User: The target is a PASTA domain-containing protein from Actinomycetota: MRRILMLLALCAVLAGCGGTYNPPAVPAATPTSPSALTVPDEVGKNAAVALDELHKLGFTNVDLGTVDGHEVVILPQNWTVRTQSAAPGTRLAGAAKIVLGCARNG

The starting nanobody is: QVQLVESGGGSVQAGGSLRLSCAASGNISSIYLMGWFRQAPGKEREGVAALDSRDGSTYYADSVKGRFTVSLDNAKNTVYLQMNSLKPEDTALYYCAAKARYGGSGYFLPGYIDYWGQGTQVTVSA

Co-folded model of the target and the binder:
Amino acid sequence: MRRILMLLALCAVLAGCGGTYNPPAVPAATPTSPSALTVPDEVGKNAAVALDELHKLGFTNVDLGTVDGHEVVILPQNWTVRTQSAAPGTRLAGAAKIVLGCARNG
Amino acid sequence: QVQLVESGGGSVQAGGSLRLSCAASGNISSIYLMGWFRQAPGKEREGVAALDSRDGSTYYADSVKGRFTVSLDNAKNTVYLQMNSLKPEDTALYYCAAKARYGGSGYFLPGYIDYWGQGTQVTVSA
Repeated sequence: MRRILMLLALCAVLAGCGGTYNPPAVPAATPTSPSALTVPDEVGKNAAVALDELHKLGFTNVDLGTVDGHEVVILPQNWTVRTQSAAPGTRLAGAAKIVLGCARNG
Repeated sequence: QVQLVESGGGSVQAGGSLRLSCAASGNISSIYLMGWFRQAPGKEREGVAALDSRDGSTYYADSVKGRFTVSLDNAKNTVYLQMNSLKPEDTALYYCAAKARYGGSGYFLPGYIDYWGQGTQVTVSA
């Protein structure tokens, strides 16, 4: 009984791991946007400059927030980037959202 | 479908004043943010002042705060820029600009402007 059970368990394990009928590997990753873009480092830059640089690279979905949470950025040249939602070097689709957290210049 | 026509530009000595006008016509019901940009020779176009017609809020470039005032005459659909204590650094081509409320971010930057005027020259001599 113990030896027959071990043989059946080994056959079941071998059938599951035997390789003859191993299913294909997980499919290749789903394609992203036609061109993935590399996020630059915008922290410390003027917010108008940062927005312009991101747009010139092809990012189309960039938002400016405020670090205090109470103001709206209307004239970005009056603001400095303090944080960014995607780390420098991250690969994102051009339509992916990037949030820059900003503080007023002086 | 929207036309913006500037007027009031000219030459003035430093310390002087000018008032720019921008009359809006056409399908203006969607316009909520109006104001002014300027471009000096060899420089990029920069925002100067903006007014949100929904609540009357005004926004100014730091370089013009306390000297320039943006205002709106709703009856005439005209935005004004009163420029006082003018400096030679204020010399530029001044453009009226407008944003519609049908989407996008509310940033007053050239790439986010829906309608532009033709520009009016302001020259401030020392």

Advisor: All structures and binding effects here are computed predictions, not experimental measurements.

User: Numbering each chain sequentially, what does L109D/Y112W do in the nanobody's CDR3?

Advisor: Leu109 rests against target Ala48, Leu51 and Pro76, while Tyr112 grazes Leu51. The candidate ranks lower than the starting design, which remains the incumbent. No reliable pose emerges. A charge on that nonpolar patch may be costly, though neither mutation is isolated.

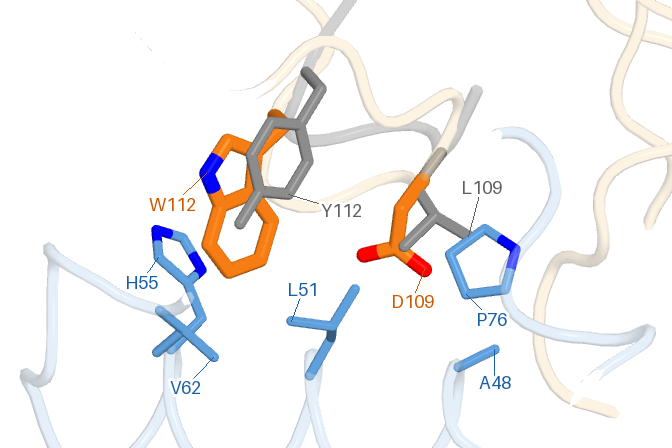
L109D/Y112W near target Ala48, Leu51 and Pro76, with old side chains gray, new ones orange and target residues blue. Each close-up shows one of several predicted models, with close polar atoms joined by dashes; the text counts only contacts that most of the models share.

User: What about Y112M alone?

Advisor: Replacing the tyrosine that skims target Leu51 is expected to hurt in this design. Methionine only brushes Leu51 and His55 on the target helix, and such faint contacts leave the loss unexplained.

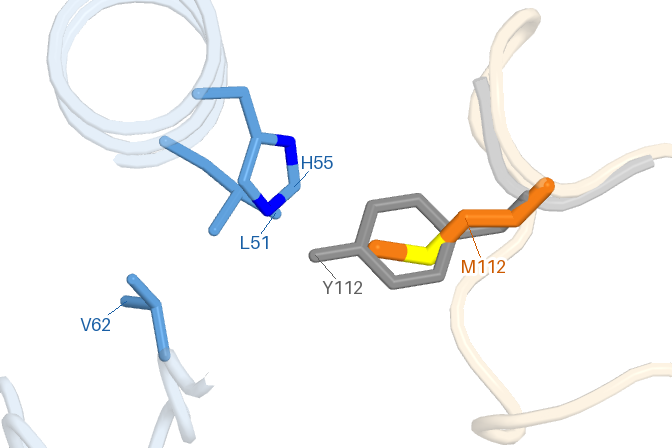
Y112M beside target Leu51, His55 and Val62.

User: And L33Y, in CDR1?

Advisor: Leu33 just reaches target Ile74. Predicted affinity falls. Tyrosine sits more fully against Ile74, so added contact alone is no guide here.

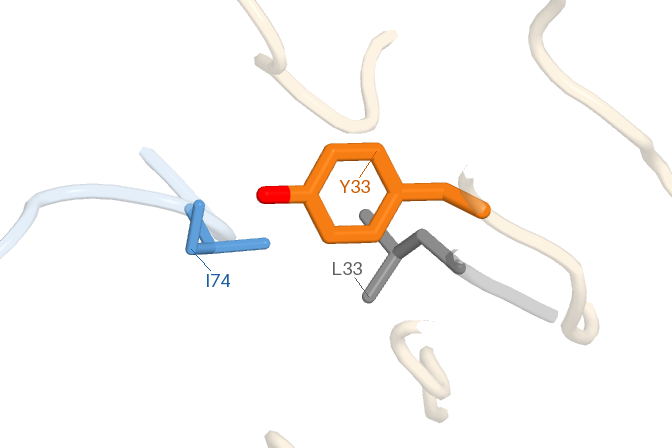
L33Y beside target Ile74.

User: How does L33G/L109I fare?

Advisor: Leu33 grazes target Ile74, and Leu109 covers target Ala48, Leu51 and Pro76. The pair is a predicted loss. Glycine makes no lasting contact, while Ile109 keeps its partners and adds target Asp52, and Tyr112 settles onto target Leu51. Glycine may loosen CDR1, but either mutation could be responsible.

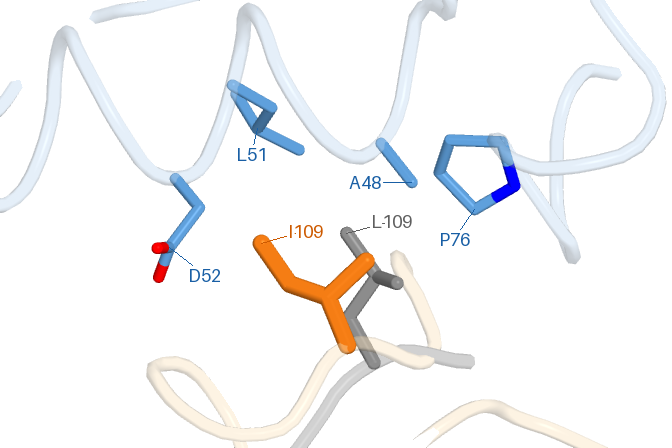
L109I among target Ala48, Leu51, Asp52 and Pro76.

User: What happens with Y107P in CDR3?

Advisor: Tyr107 nestles among target Leu51, Leu64, Val73 and Pro76, hydrogen-bonding to Leu64's backbone. Predicted affinity falls sharply, and the binder's placement becomes uncertain. Proline lacks tyrosine's reach and hydroxyl, and may also distort the loop.

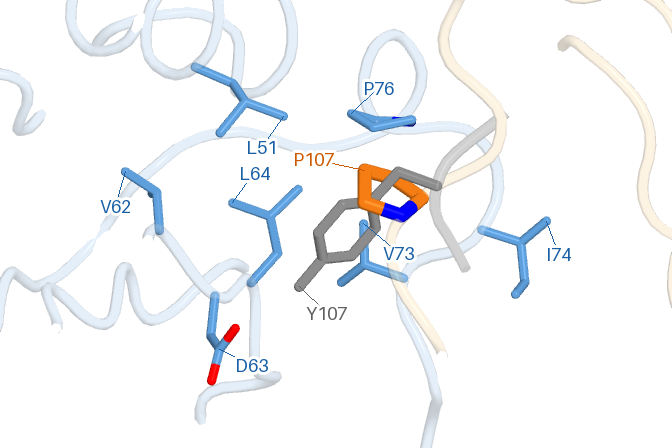
Y107P among target Leu51, Leu64, Val73 and Pro76.

User: And next door, F108R?

Advisor: Phe108 lies against target Ile74 and Leu75, with a backbone-to-backbone hydrogen bond to Ile74. This candidate ranks far lower and has no dependable pose. A charged side chain probably suits that greasy loop poorly.

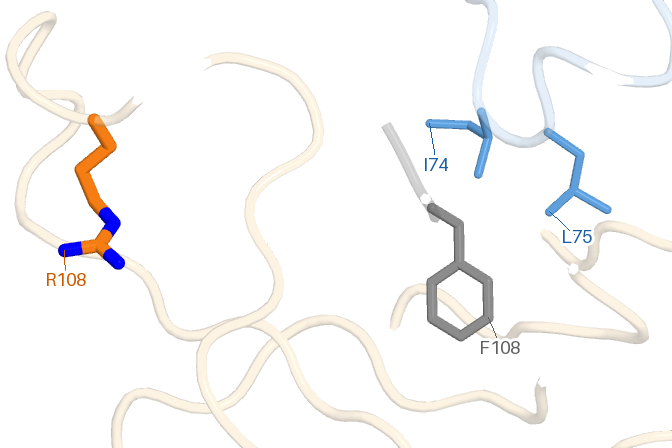
F108R laid onto the earlier pose, beside target Ile74 and Leu75.

User: What does Y107I do?

Advisor: It replaces the ring lodged among target Leu51, Leu64, Val73 and Pro76, for a large predicted loss. No convincing pose is found. Being hydrophobic seems insufficient, perhaps because isoleucine is short and branches near the backbone.

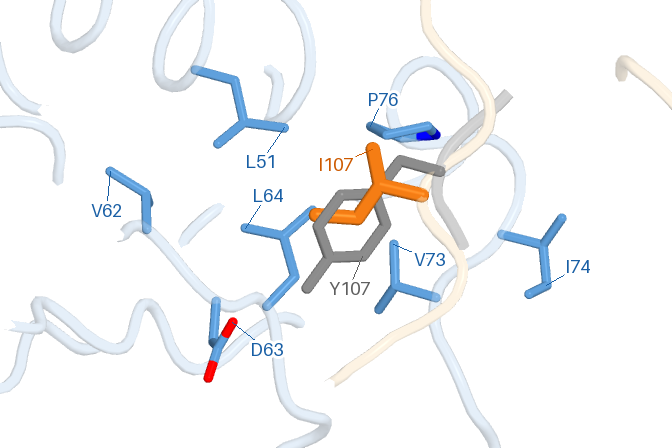
Y107I among target Leu51, Leu64, Val73 and Pro76.

User: How about Y59L/F108Y?

Advisor: Tyr59 in CDR2 and Phe108 in CDR3 both lean on target Ile74 and Leu75. Predicted affinity is much lower, with no trustworthy pose. Altering both may disrupt their shared grip on that loop, though their separate effects are unclear.

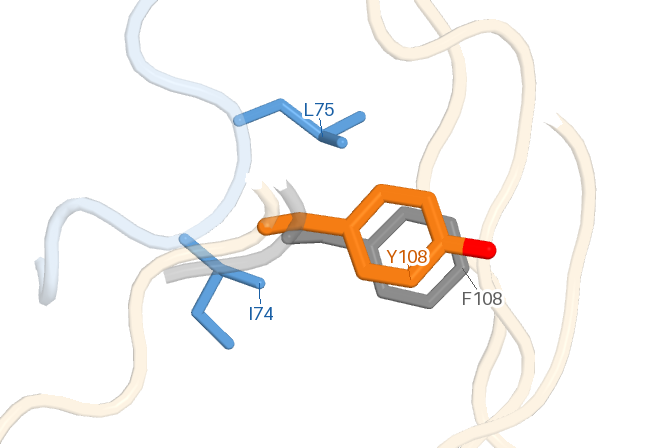
F108Y beside target Ile74 and Leu75.

User: And Y107L/F108L?

Advisor: Tyr107 fills the hollow by target Leu64, and Phe108 covers target Ile74 and Leu75. The pair is expected to hurt badly. The binding geometry is unresolved; two leucines probably cannot fill the space of two rings.

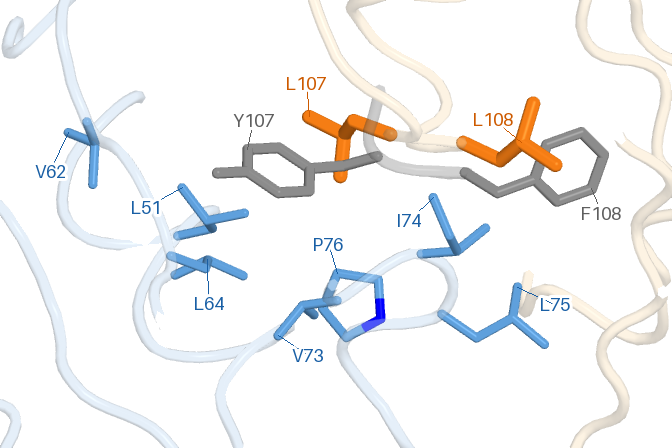
Y107L/F108L laid onto the earlier pose, near target Leu64, Ile74 and Leu75.

User: What about Y107L by itself?

Advisor: Tyr107 touches target Leu51, Leu64, Val73 and Pro76, and this candidate ranks lower. Leucine keeps the last three but loses Leu51 and the hydrogen bond to Leu64, which likely explains the drop. The loss is milder than the double mutant's, suggesting that F108L adds harm there.

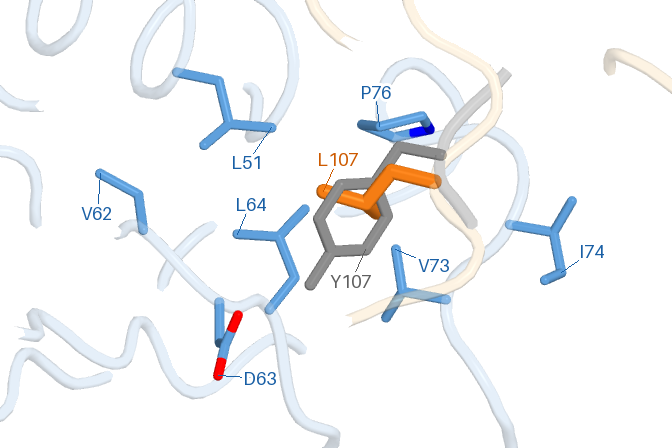
Y107L among target Leu51, Leu64, Val73 and Pro76.

User: What does Y59E/S105K do?

Advisor: Tyr59 rests on target Ile74 and Leu75, while Ser105 in CDR3 brushes target Asp63. Predicted affinity rises, making this the incumbent. Glu59 still lies against Ile74 and Leu75, but now hydrogen-bonds to their backbone and to target Asn78 and Trp79, and forms a salt bridge with target Arg104. Lys105 only skims target Asp63 and Leu64, and binder Asp62 lets go of target Asn78. The polar network is a plausible cause, although the mutations are not separated.

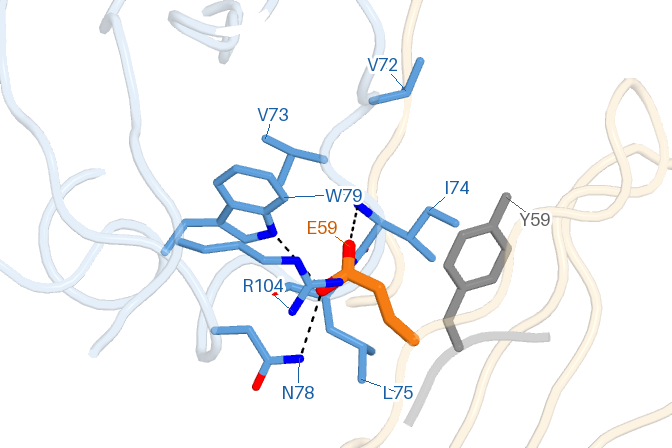
Y59E among target Ile74, Leu75, Asn78, Trp79 and Arg104.

User: From there, what about S57V/E59M?

Advisor: In CDR2, Ser57 grazes target Ile74 and Glu59 holds that network. The result is a large predicted loss. Val57 has no stable contact, and Met59 keeps only the packing against target Ile74 and Leu75. Losing the carboxylate's bonds probably outweighs a new salt bridge from Lys105 to target Asp63, though valine may contribute.

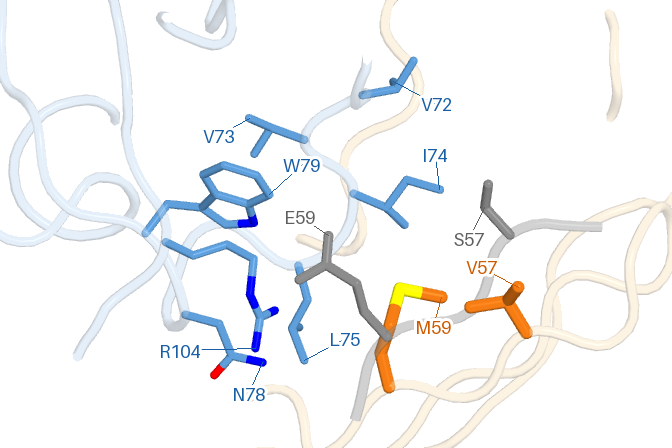
S57V/E59M near target Ile74, Leu75, Asn78 and Arg104.

User: How does Y112M fare on this incumbent?

Advisor: Here Tyr112 touches and hydrogen-bonds to target His55. The candidate ranks higher and is carried forward. Met112 stays against His55 without the bond, and Lys105 settles onto target Asp63, while Glu59 loses its packing with target Ile74 and Leu109 with target Pro76. These shifts do not clearly explain the gain, but the same mutation ranks lower in the starting design, so context appears to matter.

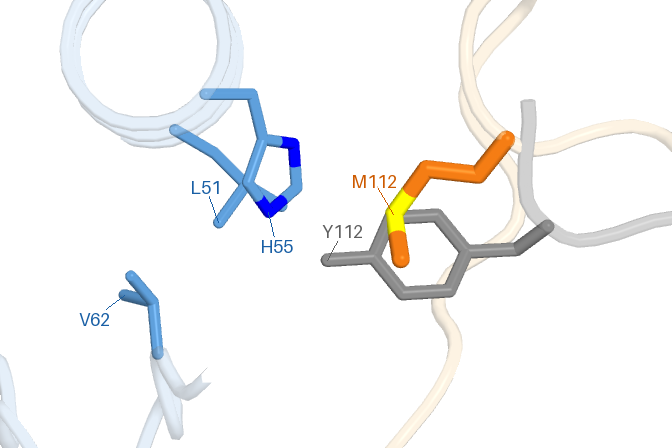
Y112M beside target Leu51, His55 and Val62.

User: And F108Y alone?

Advisor: Phe108 covers target Ile74 and Leu75 and bonds to Ile74's backbone. Predicted affinity falls steeply. Tyrosine keeps all of that, and Glu59 and Leu109 regain their lost packing, so the contacts offer no explanation. Burying an unpaired hydroxyl is one possibility.

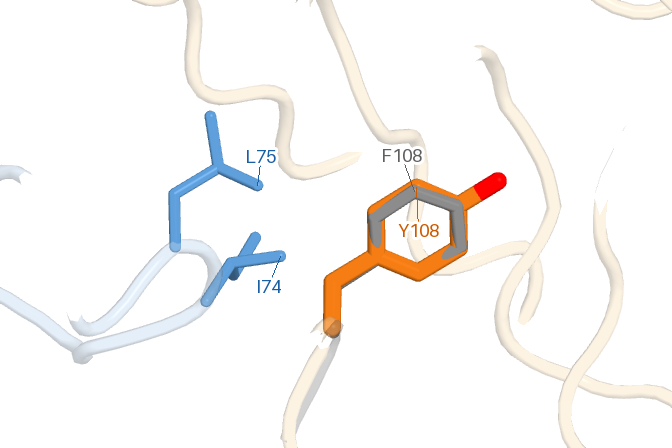
F108Y against target Ile74 and Leu75.

User: What about S57N?

Advisor: Ser57 lightly touches target Ile74. Predicted affinity is about unchanged, so the incumbent stays. Asparagine merely brushes target Val72 and Ile74, consistent with a peripheral position.

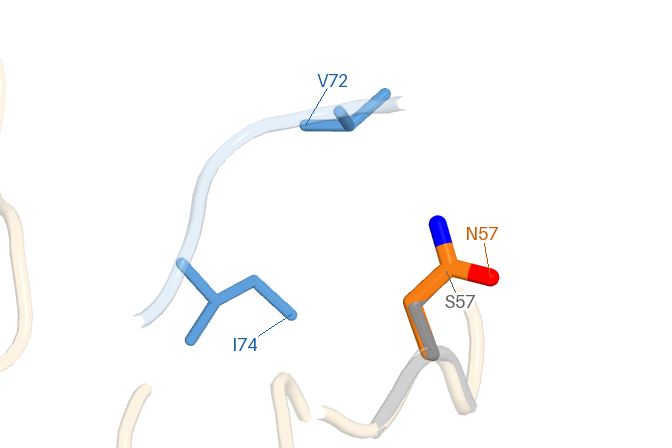
S57N beside target Val72 and Ile74.

User: What happens with F108W/L109W?

Advisor: Phe108 sits on target Ile74 and Leu75, and Leu109 on target Ala48 and Leu51. The pair is expected to hurt. Both tryptophans keep those contacts, and Trp109 adds target His55 and Pro76. However, Tyr107's hydrogen bond moves from the backbone of target Leu64 to that of Val62, and binder Met112 leaves His55. The extra bulk may displace its neighbors.

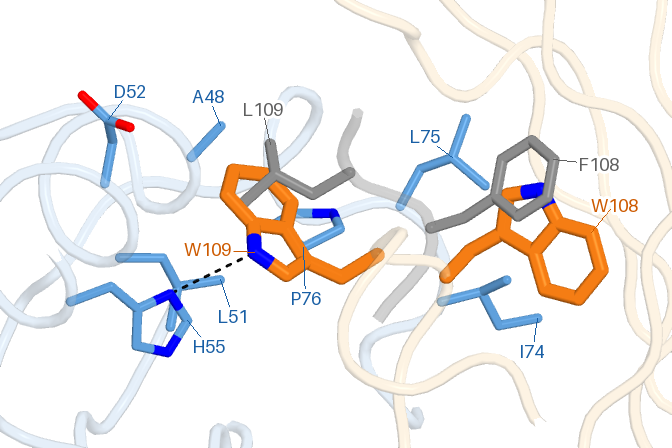
F108W/L109W near target Leu51, His55, Ile74 and Leu75.

User: And L109I/G111Y?

Advisor: Leu109 contacts target Ala48 and Leu51, while Gly111, also in CDR3, has no consistent partner. This is a large predicted gain and becomes the incumbent. Ile109 keeps the same contacts, and Tyr111 lies across target Leu51, Asp52 and His55, as binder Met112 comes off His55. Covering that helix face with a ring is the likelier reason, though isoleucine's share is unknown.

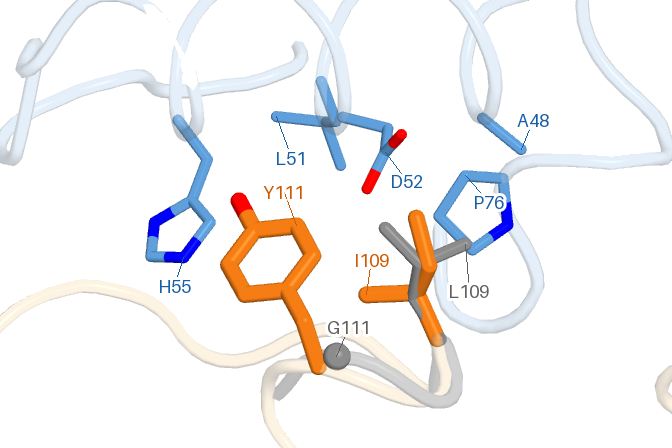
L109I/G111Y beside target Ala48, Leu51, Asp52 and His55.

User: What does T58V/F108R do?

Advisor: Thr58 in CDR2 grazes target Ile74, while Phe108 holds target Ile74 and Leu75. Predicted affinity is far lower. The pose shifts: Val58 still grazes Ile74, but Arg108 only skims target Thr60 through Asp63 and Lys97. Glu59 presses against target Arg104, Lys105 and Tyr107 leave target Asp63, and Tyr107 loses its bond to target Leu64. Arginine is the likely cause, given its earlier result alone.

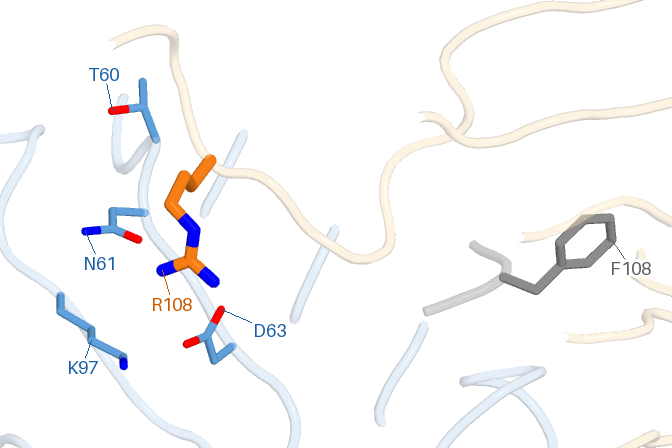
F108R with the old binder laid onto the new pose, near target Thr60, Asn61, Asp63 and Lys97.

User: Which design ranks highest overall?

Advisor: The one carrying Y59E/S105K/L109I/G111Y/Y112M, which ranks far higher than the start and has a confidently modelled interface: QVQLVESGGGSVQAGGSLRLSCAASGNISSIYLMGWFRQAPGKEREGVAALDSRDGSTEYADSVKGRFTVSLDNAKNTVYLQMNSLKPEDTALYYCAAKARYGGKGYFIPYMIDYWGQGTQVTVSA

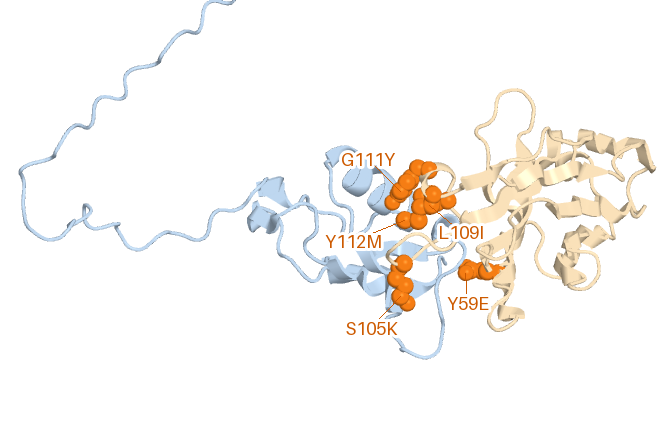
The final complex, with the target pale blue, the binder pale orange and side chains that differ from the start as orange spheres.

User: What does this target want from a binder?

Advisor: The predictions favor a closely fitted, largely aromatic CDR3. Tyr107 fills a nonpolar hollow and bonds to the backbone of target Leu64, while Phe108 covers target Ile74 and Leu75. Against the target helix, they favor leucine or isoleucine at binder position 109, and Tyr111, seen only together with Ile109.

In CDR2 they favor Glu59, whose carboxylate meets the target loop's backbone and target Asn78, Trp79 and Arg104. Framework Gly47 and Tyr60 add backbone hydrogen bonds to target Gln77 and Asn78, respectively. Binder position 57 tolerates asparagine, and Met112's value depends on its background.

They disfavor proline or aliphatic residues at 107, arginine or even tyrosine at 108, and tyrosine at 33. Combinations that remove Glu59, put aspartate at 109 or place tryptophans at both 108 and 109 also rank lower.